Interviewer: Which surface does this nanobody cover on its target, a sulfurtransferase from Pseudomonadota?

The target sequence is: MVPGRGRGVETVSDESSQLYVAGEPISLDAEGFLVDREHWFPEVAEALADRDGVQLGEDHWWLIEFVRDHHARYGNPPLMRVVVAEYRKRRPDSRGSRDLYRLFPDGPVREACRYGGLPKPDWCI

The starting nanobody is: QVQLQESGGGLVQAGGSLRLSCAASGSDISDRIVTWYRQAPGKQREWVATMASDDQINYASSVEGRFTLSRDNAKNTVYLQMNSLKPEDTAVYYCNLLEDSTLYWGQGTQVTVSS

Predicted structure:
Amino acid sequence: MVPGRGRGVETVSDESSQLYVAGEPISLDAEGFLVDREHWFPEVAEALADRDGVQLGEDHWWLIEFVRDHHARYGNPPLMRVVVAEYRKRRPDSRGSRDLYRLFPDGPVREACRYGGLPKPDWCI
Amino acid sequence: QVQLQESGGGLVQAGGSLRLSCAASGSDISDRIVTWYRQAPGKQREWVATMASDDQINYASSVEGRFTLSRDNAKNTVYLQMNSLKPEDTAVYYCNLLEDSTLYWGQGTQVTVSS
């Protein structure tokens, strides 16, 4: 077993992946998004992040909760520039999007939505 | 110093009902994510229900349709109404609160459902 090699390295993920989190089966689509968003609870976010080799810290949870609240209010993900602006209020010395991509290398809004049990952002429309 | 205290457990016959309470101090529960878990002796902890927002309340498959979460912000308390109880629901029930990336746990309340 080689530490630090679990993410992105030959991990076999079938198209209808299923996790068990605290005794509940959690179904994921091919991109790792929850199929049934009504089966989300905080430990699901931790389990998804753990598969990616990410340990959720205070700033991760901030963005996860931010996108969940935004979705509850508006039905869509926030724009990245809104996220950066709010993050700078929290972290005034932040380098903005650069720091957010350090937290979420595969995309801050996309990954916060995925860990938060929200739909995949659809910026193609 | 967030503290959570569960109450309302007890002995009940199958088919009966109980209402559990999770009272919080040291944090305003009104917009927080609150989760109930349960653990039977010798078994792993299992998820029961989560109030992810006032408009999104999620239930484990084993309890959906029988259990209902609600929140009373004036009392800083979350309730778990448990109806149509089965012997399989026998466990210690714990609430927790997600705040600033930390999960805070209560001490638990025993629920025993006799057949």

Designer: It covers a largely acidic surface of loops and helices surrounding the target's Trp40, Phe41 and Pro42. From the binder's framework, Tyr37 and Trp47 lie against target Phe41, and Arg45 forms a salt bridge with target Glu43. Of its binding loops, CDR1 and CDR2 meet target Trp40, while CDR3 reaches target Glu58 and Trp61. Numbering is sequential along each chain, without an antibody scheme. All structures and binding effects here are computed estimates, untested by experiment.

Interviewer: Is the T35Y variant predicted to improve on the parent sequence, meaning the best design so far?

Designer: No, it is a large setback. Binder Thr35 in CDR1 only grazes target Pro42, and with tyrosine there is no reliable bound arrangement. The ring may need more room than this site offers.

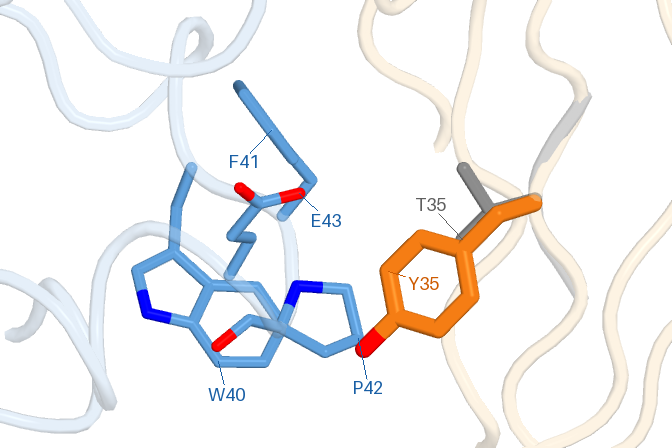
T35Y is overlaid on the parent pose near target Trp40, Phe41 and Pro42, with the old side chain gray, the new one orange and target residues blue. Here and below, any dashes link polar atoms that lie close in one sampled model; the discussion ignores those that don't recur across predictions.

Interviewer: Does T35F+N58Y improve the fit at the interface?

Designer: No, predicted binding worsens sharply, and the binder's placement becomes uncertain. This step puts another ring at position 35 and removes Asn58 in CDR2, which rests against target Glu38 and hydrogen-bonds to the backbone of target Trp40. Either replacement could be responsible.

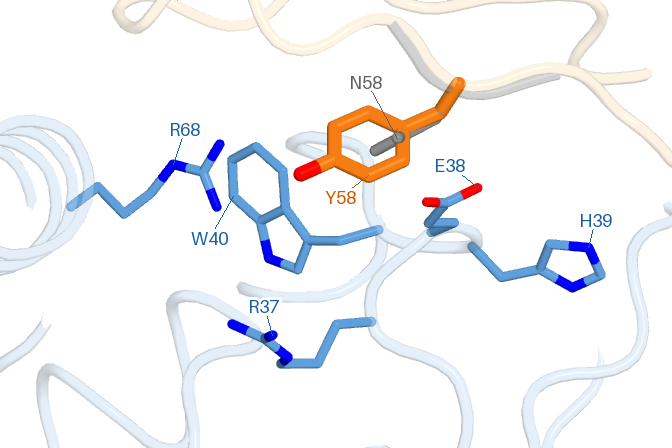
N58Y is overlaid on the parent pose near target Glu38, His39 and Trp40.

Interviewer: Does the L98W variant hold onto the target as well as before?

Designer: No, it is expected to hold far less well. Binder Leu98 in CDR3 makes a hydrophobic contact with target Trp61. Tryptophan is also hydrophobic, but no convincing complex emerges, perhaps because its bulk fits poorly.

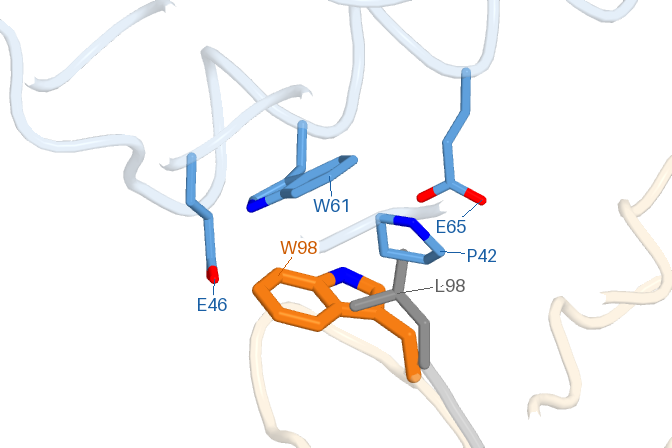
L98W is overlaid on the parent pose near target Pro42, Glu46 and Trp61.

Interviewer: Does T50S+N58Q make this a better binder?

Designer: No, a much worse one in the prediction, with no settled placement. Serine removes a methyl group from binder Thr50, which lies against target Phe41, and glutamine lengthens the amide side chain that reaches the target backbone. Even these conservative CDR2 changes may disturb a close fit, though their effects cannot be separated.

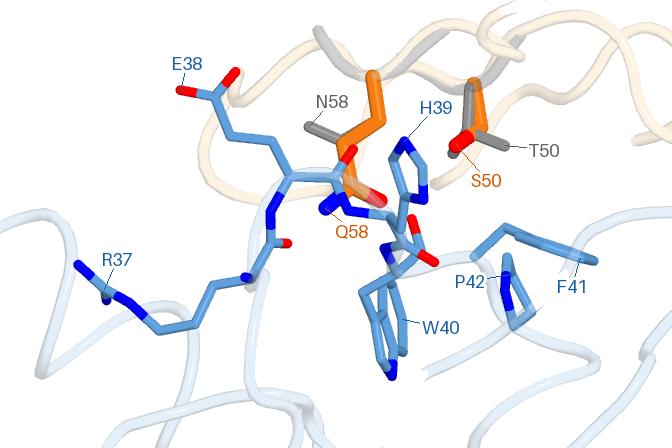
T50S+N58Q is overlaid on the parent pose near target Glu38, Trp40 and Phe41.

Interviewer: Is the Y59L variant worse or better at binding than the parent sequence?

Designer: It is predicted to be far worse, with no dependable pose. Binder Tyr59 in CDR2 only brushes target Glu38, so its contacts do not explain the loss.

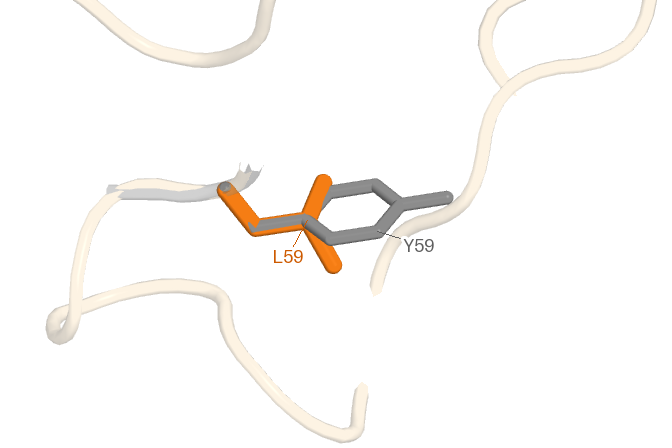
Y59L is overlaid on the parent pose, with no target residue close enough to be drawn.

Interviewer: Is A52F predicted to be an improvement?

Designer: Yes, and it is carried forward. Binder Ala52 in CDR2 touches target Trp40, while phenylalanine keeps that contact and also reaches target Arg68. An aromatic ring can pack against both an indole and arginine's flat, charged end, which plausibly explains the gain.

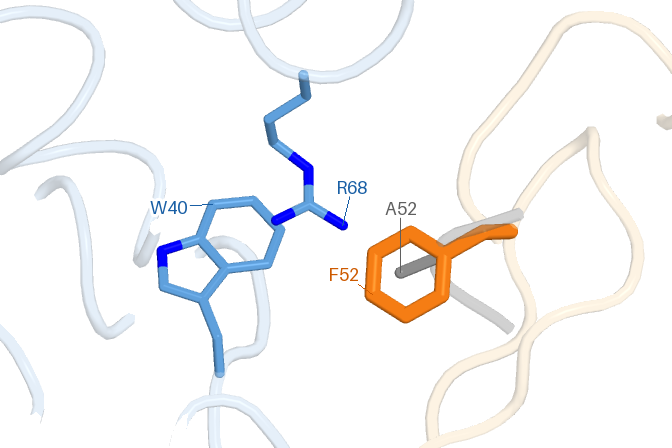
A52F is shown with target Trp40 and Arg68.

Interviewer: Does F52W improve complementarity there?

Designer: No, modelled binding falls steeply. Binder Phe52 rests against target Trp40 and Arg68, but tryptophan yields no trustworthy complex. Ring size and shape seem to matter as well as aromatic character.

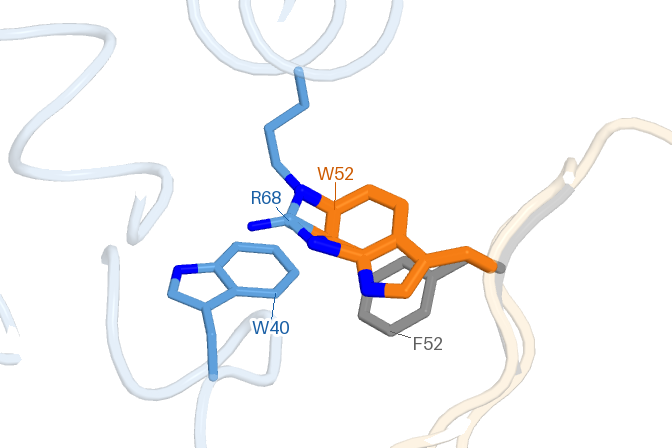
F52W is shown with target Trp40 and Arg68.

Interviewer: Does the N58W variant keep its hold on the target?

Designer: No, its predicted hold is much weaker. Asparagine's hydrogen bond to the backbone of target Trp40 gives way to one with the backbone of Glu38, and the new ring lies against target Glu38 and His39. Elsewhere, binder Tyr37 loses its hydrogen bond to target Glu43, and binder Trp47 and Thr50 lose contact with target His39 and Phe41, respectively. CDR3 gains contacts with target Trp62 and Glu65, suggesting that the binder shifts at the expense of its central contacts.

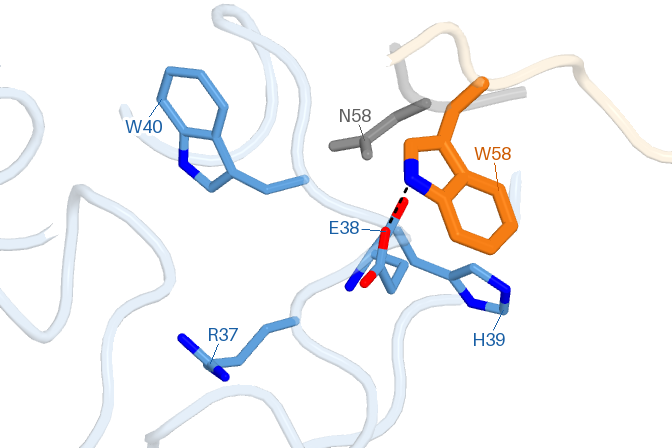
N58W is shown with target Glu38, His39 and Trp40.

Interviewer: Does F52E make a better binder?

Designer: No, a far worse one by prediction, without a clear bound position. Glutamate could in principle pair with target Arg68, but it gives up the ring against target Trp40 and brings negative charge to an already acidic surface. Both probably count against it.

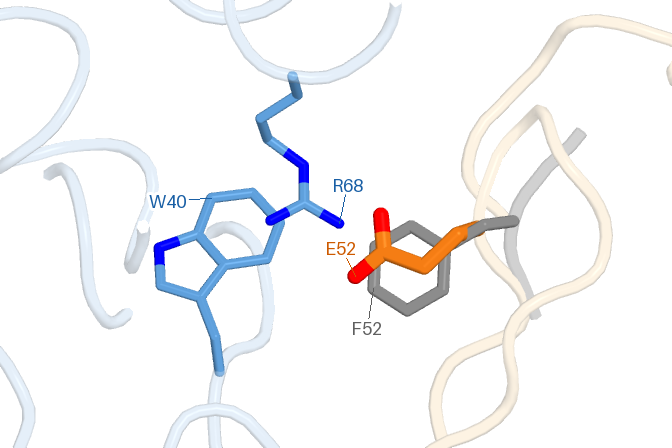
F52E is overlaid on the parent pose near target Trp40 and Arg68.

Interviewer: How does T50R compare with the parent sequence at binding?

Designer: It is computed to be much worse, and no reliable complex forms. Binder Thr50 sits against target Phe41, where a long, charged arginine is probably hard to accommodate.

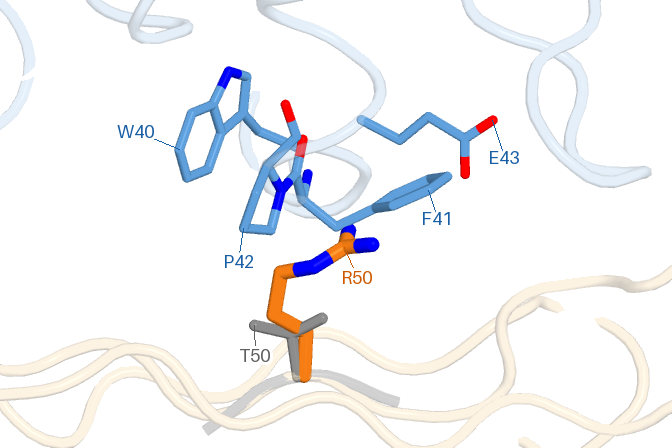
T50R is overlaid on the parent pose near target Trp40, Phe41 and Glu43.

Interviewer: Is I57T+D100G predicted to improve on the parent sequence?

Designer: Yes, and both replacements are kept. Binder position 57 in CDR2 has no lasting target contact before or after. In CDR3, Asp100 presses against target Glu58, putting like charges together, whereas glycine only skims target Trp61 and Glu65. Relief of that repulsion is a reasonable explanation, but neither replacement is tested alone.

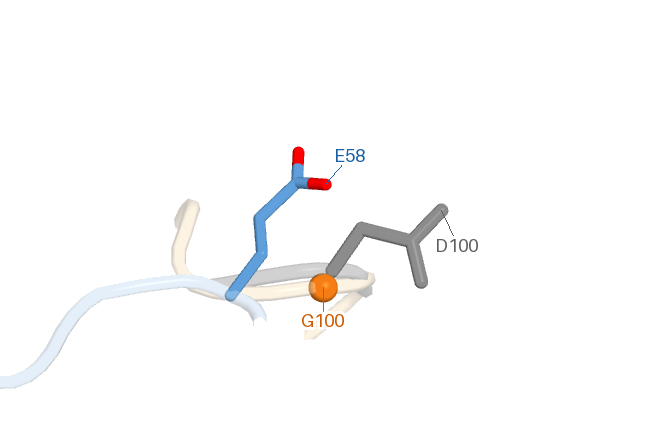
D100G is shown with target Glu58.

Interviewer: Does I33V+Q56F improve the match between the surfaces?

Designer: No, predicted binding worsens greatly, leaving the pose unresolved. Binder Ile33 in CDR1 nestles against target Trp40 and Pro42, and the shorter valine may fill that space less well. Binder Gln56 in CDR2 has no consistent target contact in this parent sequence, but a ring there could also contribute.

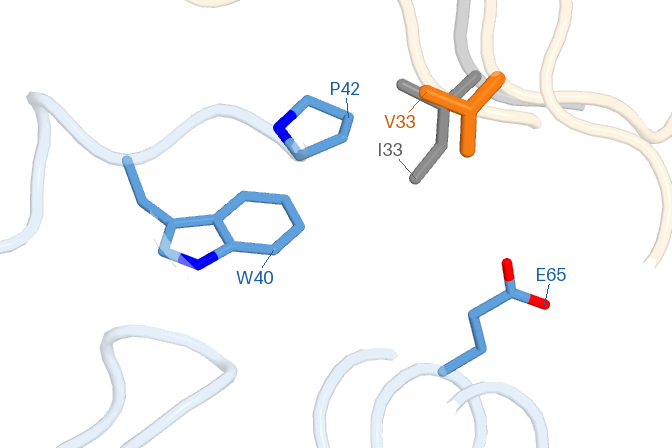
I33V is shown with target Trp40, Pro42 and Glu65.

Interviewer: Does the S101A variant hold on as well as before?

Designer: Yes, about as well in the prediction, so the parent sequence keeps serine. Both side chains at this CDR3 position lie against target Gly57 and Glu58, suggesting that the hydroxyl adds little.

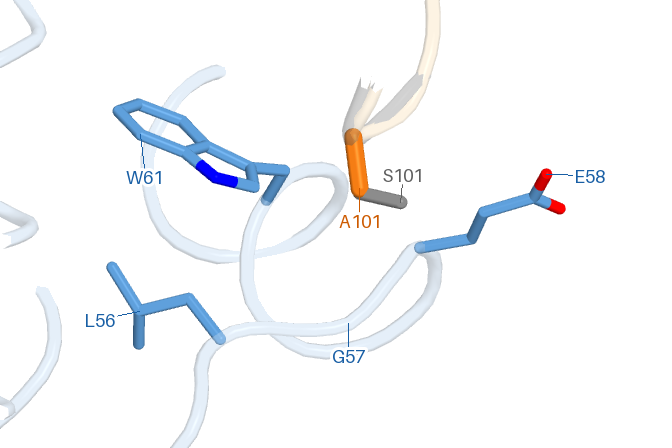
S101A is shown with target Gly57, Glu58 and Trp61.

Interviewer: Does F52A make this a better binder?

Designer: No, it is predicted to be far worse, with no secure placement. Removing the ring that meets target Trp40 and Arg68 supports the case for phenylalanine. The starting design does adopt a pose with alanine here, a difference the contacts leave unexplained.

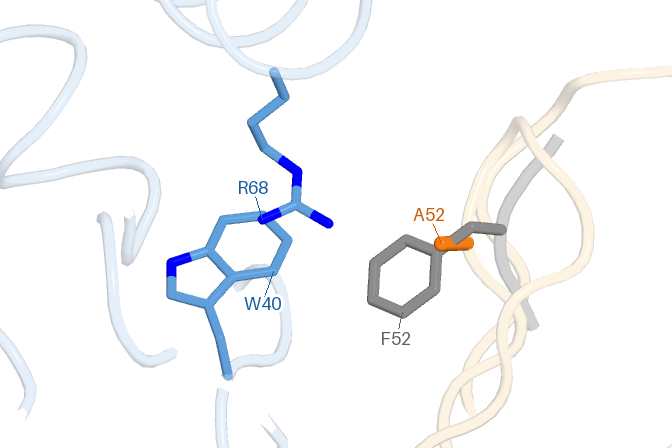
F52A is overlaid on the parent pose near target Trp40 and Arg68.

Interviewer: Is L98N+G100A worse or better at binding than the parent sequence?

Designer: Much worse as modelled, and its position on the target is uncertain. Asparagine puts a polar group where binder Leu98 meets the hydrophobic rings of target Pro42 and Trp61. Alanine restricts the backbone where binder Gly100 lightly touches target Trp61 and Glu65. Either could unsettle CDR3.

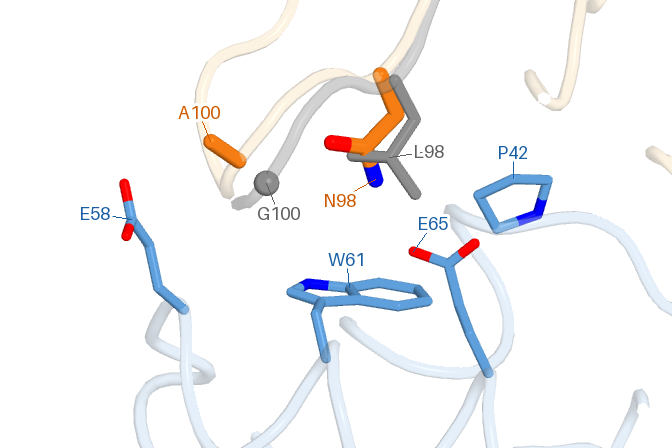
L98N+G100A is overlaid on the parent pose near target Pro42, Trp61 and Glu65.

Interviewer: Is L98W predicted to be an improvement in the current parent sequence?

Designer: No, it is a step backward, though a smaller one than before. Tryptophan retains leucine's contacts with target Pro42 and Trp61 and adds target Glu46. The extra contact does not explain the decline, but leucine may simply be the better shape.

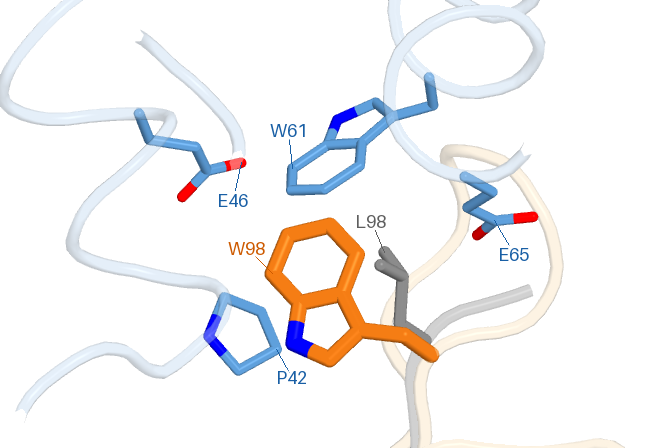
L98W is shown with target Pro42, Glu46 and Trp61.

Interviewer: Does F52W+S101I improve complementarity?

Designer: No, expected binding drops sharply, with no credible bound arrangement. Tryptophan again replaces the phenylalanine against target Trp40 and Arg68, which could suffice given its earlier result alone. That leaves unclear the effect of swapping binder Ser101 for isoleucine beside target Gly57 and Glu58.

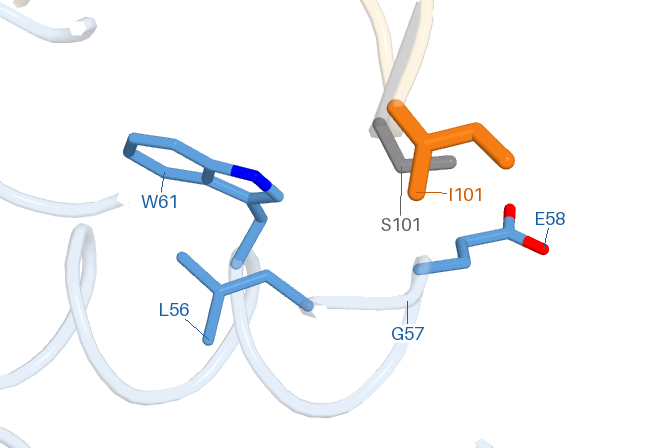
S101I is shown with target Gly57, Glu58 and Trp61.

Interviewer: Does the L103H variant hold onto the target as well as before?

Designer: Yes, and it is predicted to hold better, so histidine stays. Binder Leu103 in CDR3 makes no persistent target contact, while histidine lies against target Glu46 and hydrogen-bonds to it. A hydrogen-bond donor likely suits that carboxylate better than a hydrocarbon does.

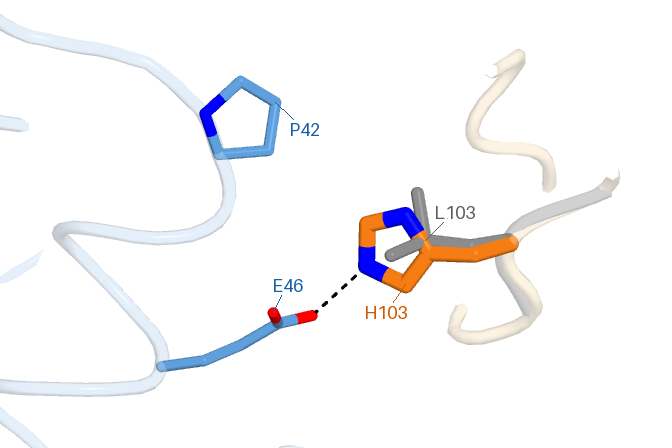
L103H is shown with target Pro42 and Glu46.

Interviewer: Which design comes out best overall?

Designer: The one carrying A52F+I57T+D100G+L103H. It is predicted to bind far better than the starting nanobody, and its interface is modelled with confidence.

Its sequence is: QVQLQESGGGLVQAGGSLRLSCAASGSDISDRIVTWYRQAPGKQREWVATMFSDDQTNYASSVEGRFTLSRDNAKNTVYLQMNSLKPEDTAVYYCNLLEGSTHYWGQGTQVTVSS

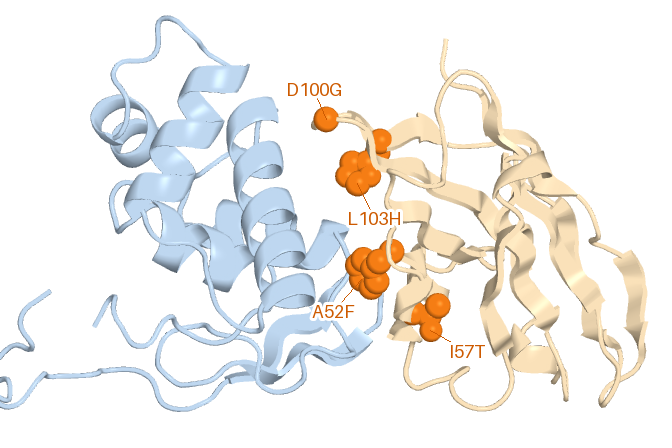
The whole final complex shows the target in pale blue and the binder in pale orange, with side chains that differ from the start as orange spheres.

Interviewer: What does this target want from a binder?

Designer: The predictions favor closely sized hydrophobic side chains on the binder: Phe52 against target Trp40 and Arg68, Ile33 against target Trp40 and Pro42, and Leu98 against target Pro42 and Trp61. They also favor well-placed polar groups, with binder Asn58 bonding to the target loop's backbone and His103 to target Glu46. The unchanged framework carries much of the rest, with Tyr37 and Trp47 on target Phe41, Arg45 paired with target Glu43, and Ser61 bonded to target Glu24.

In the binder, serine or alanine serves at 101, and glycine is preferred to an acid at 100, at least alongside Thr57. The predictions argue against rings at 35, arginine at 50, leucine at 59, alanine or glutamate at 52, and tryptophan at 52, 58 or 98.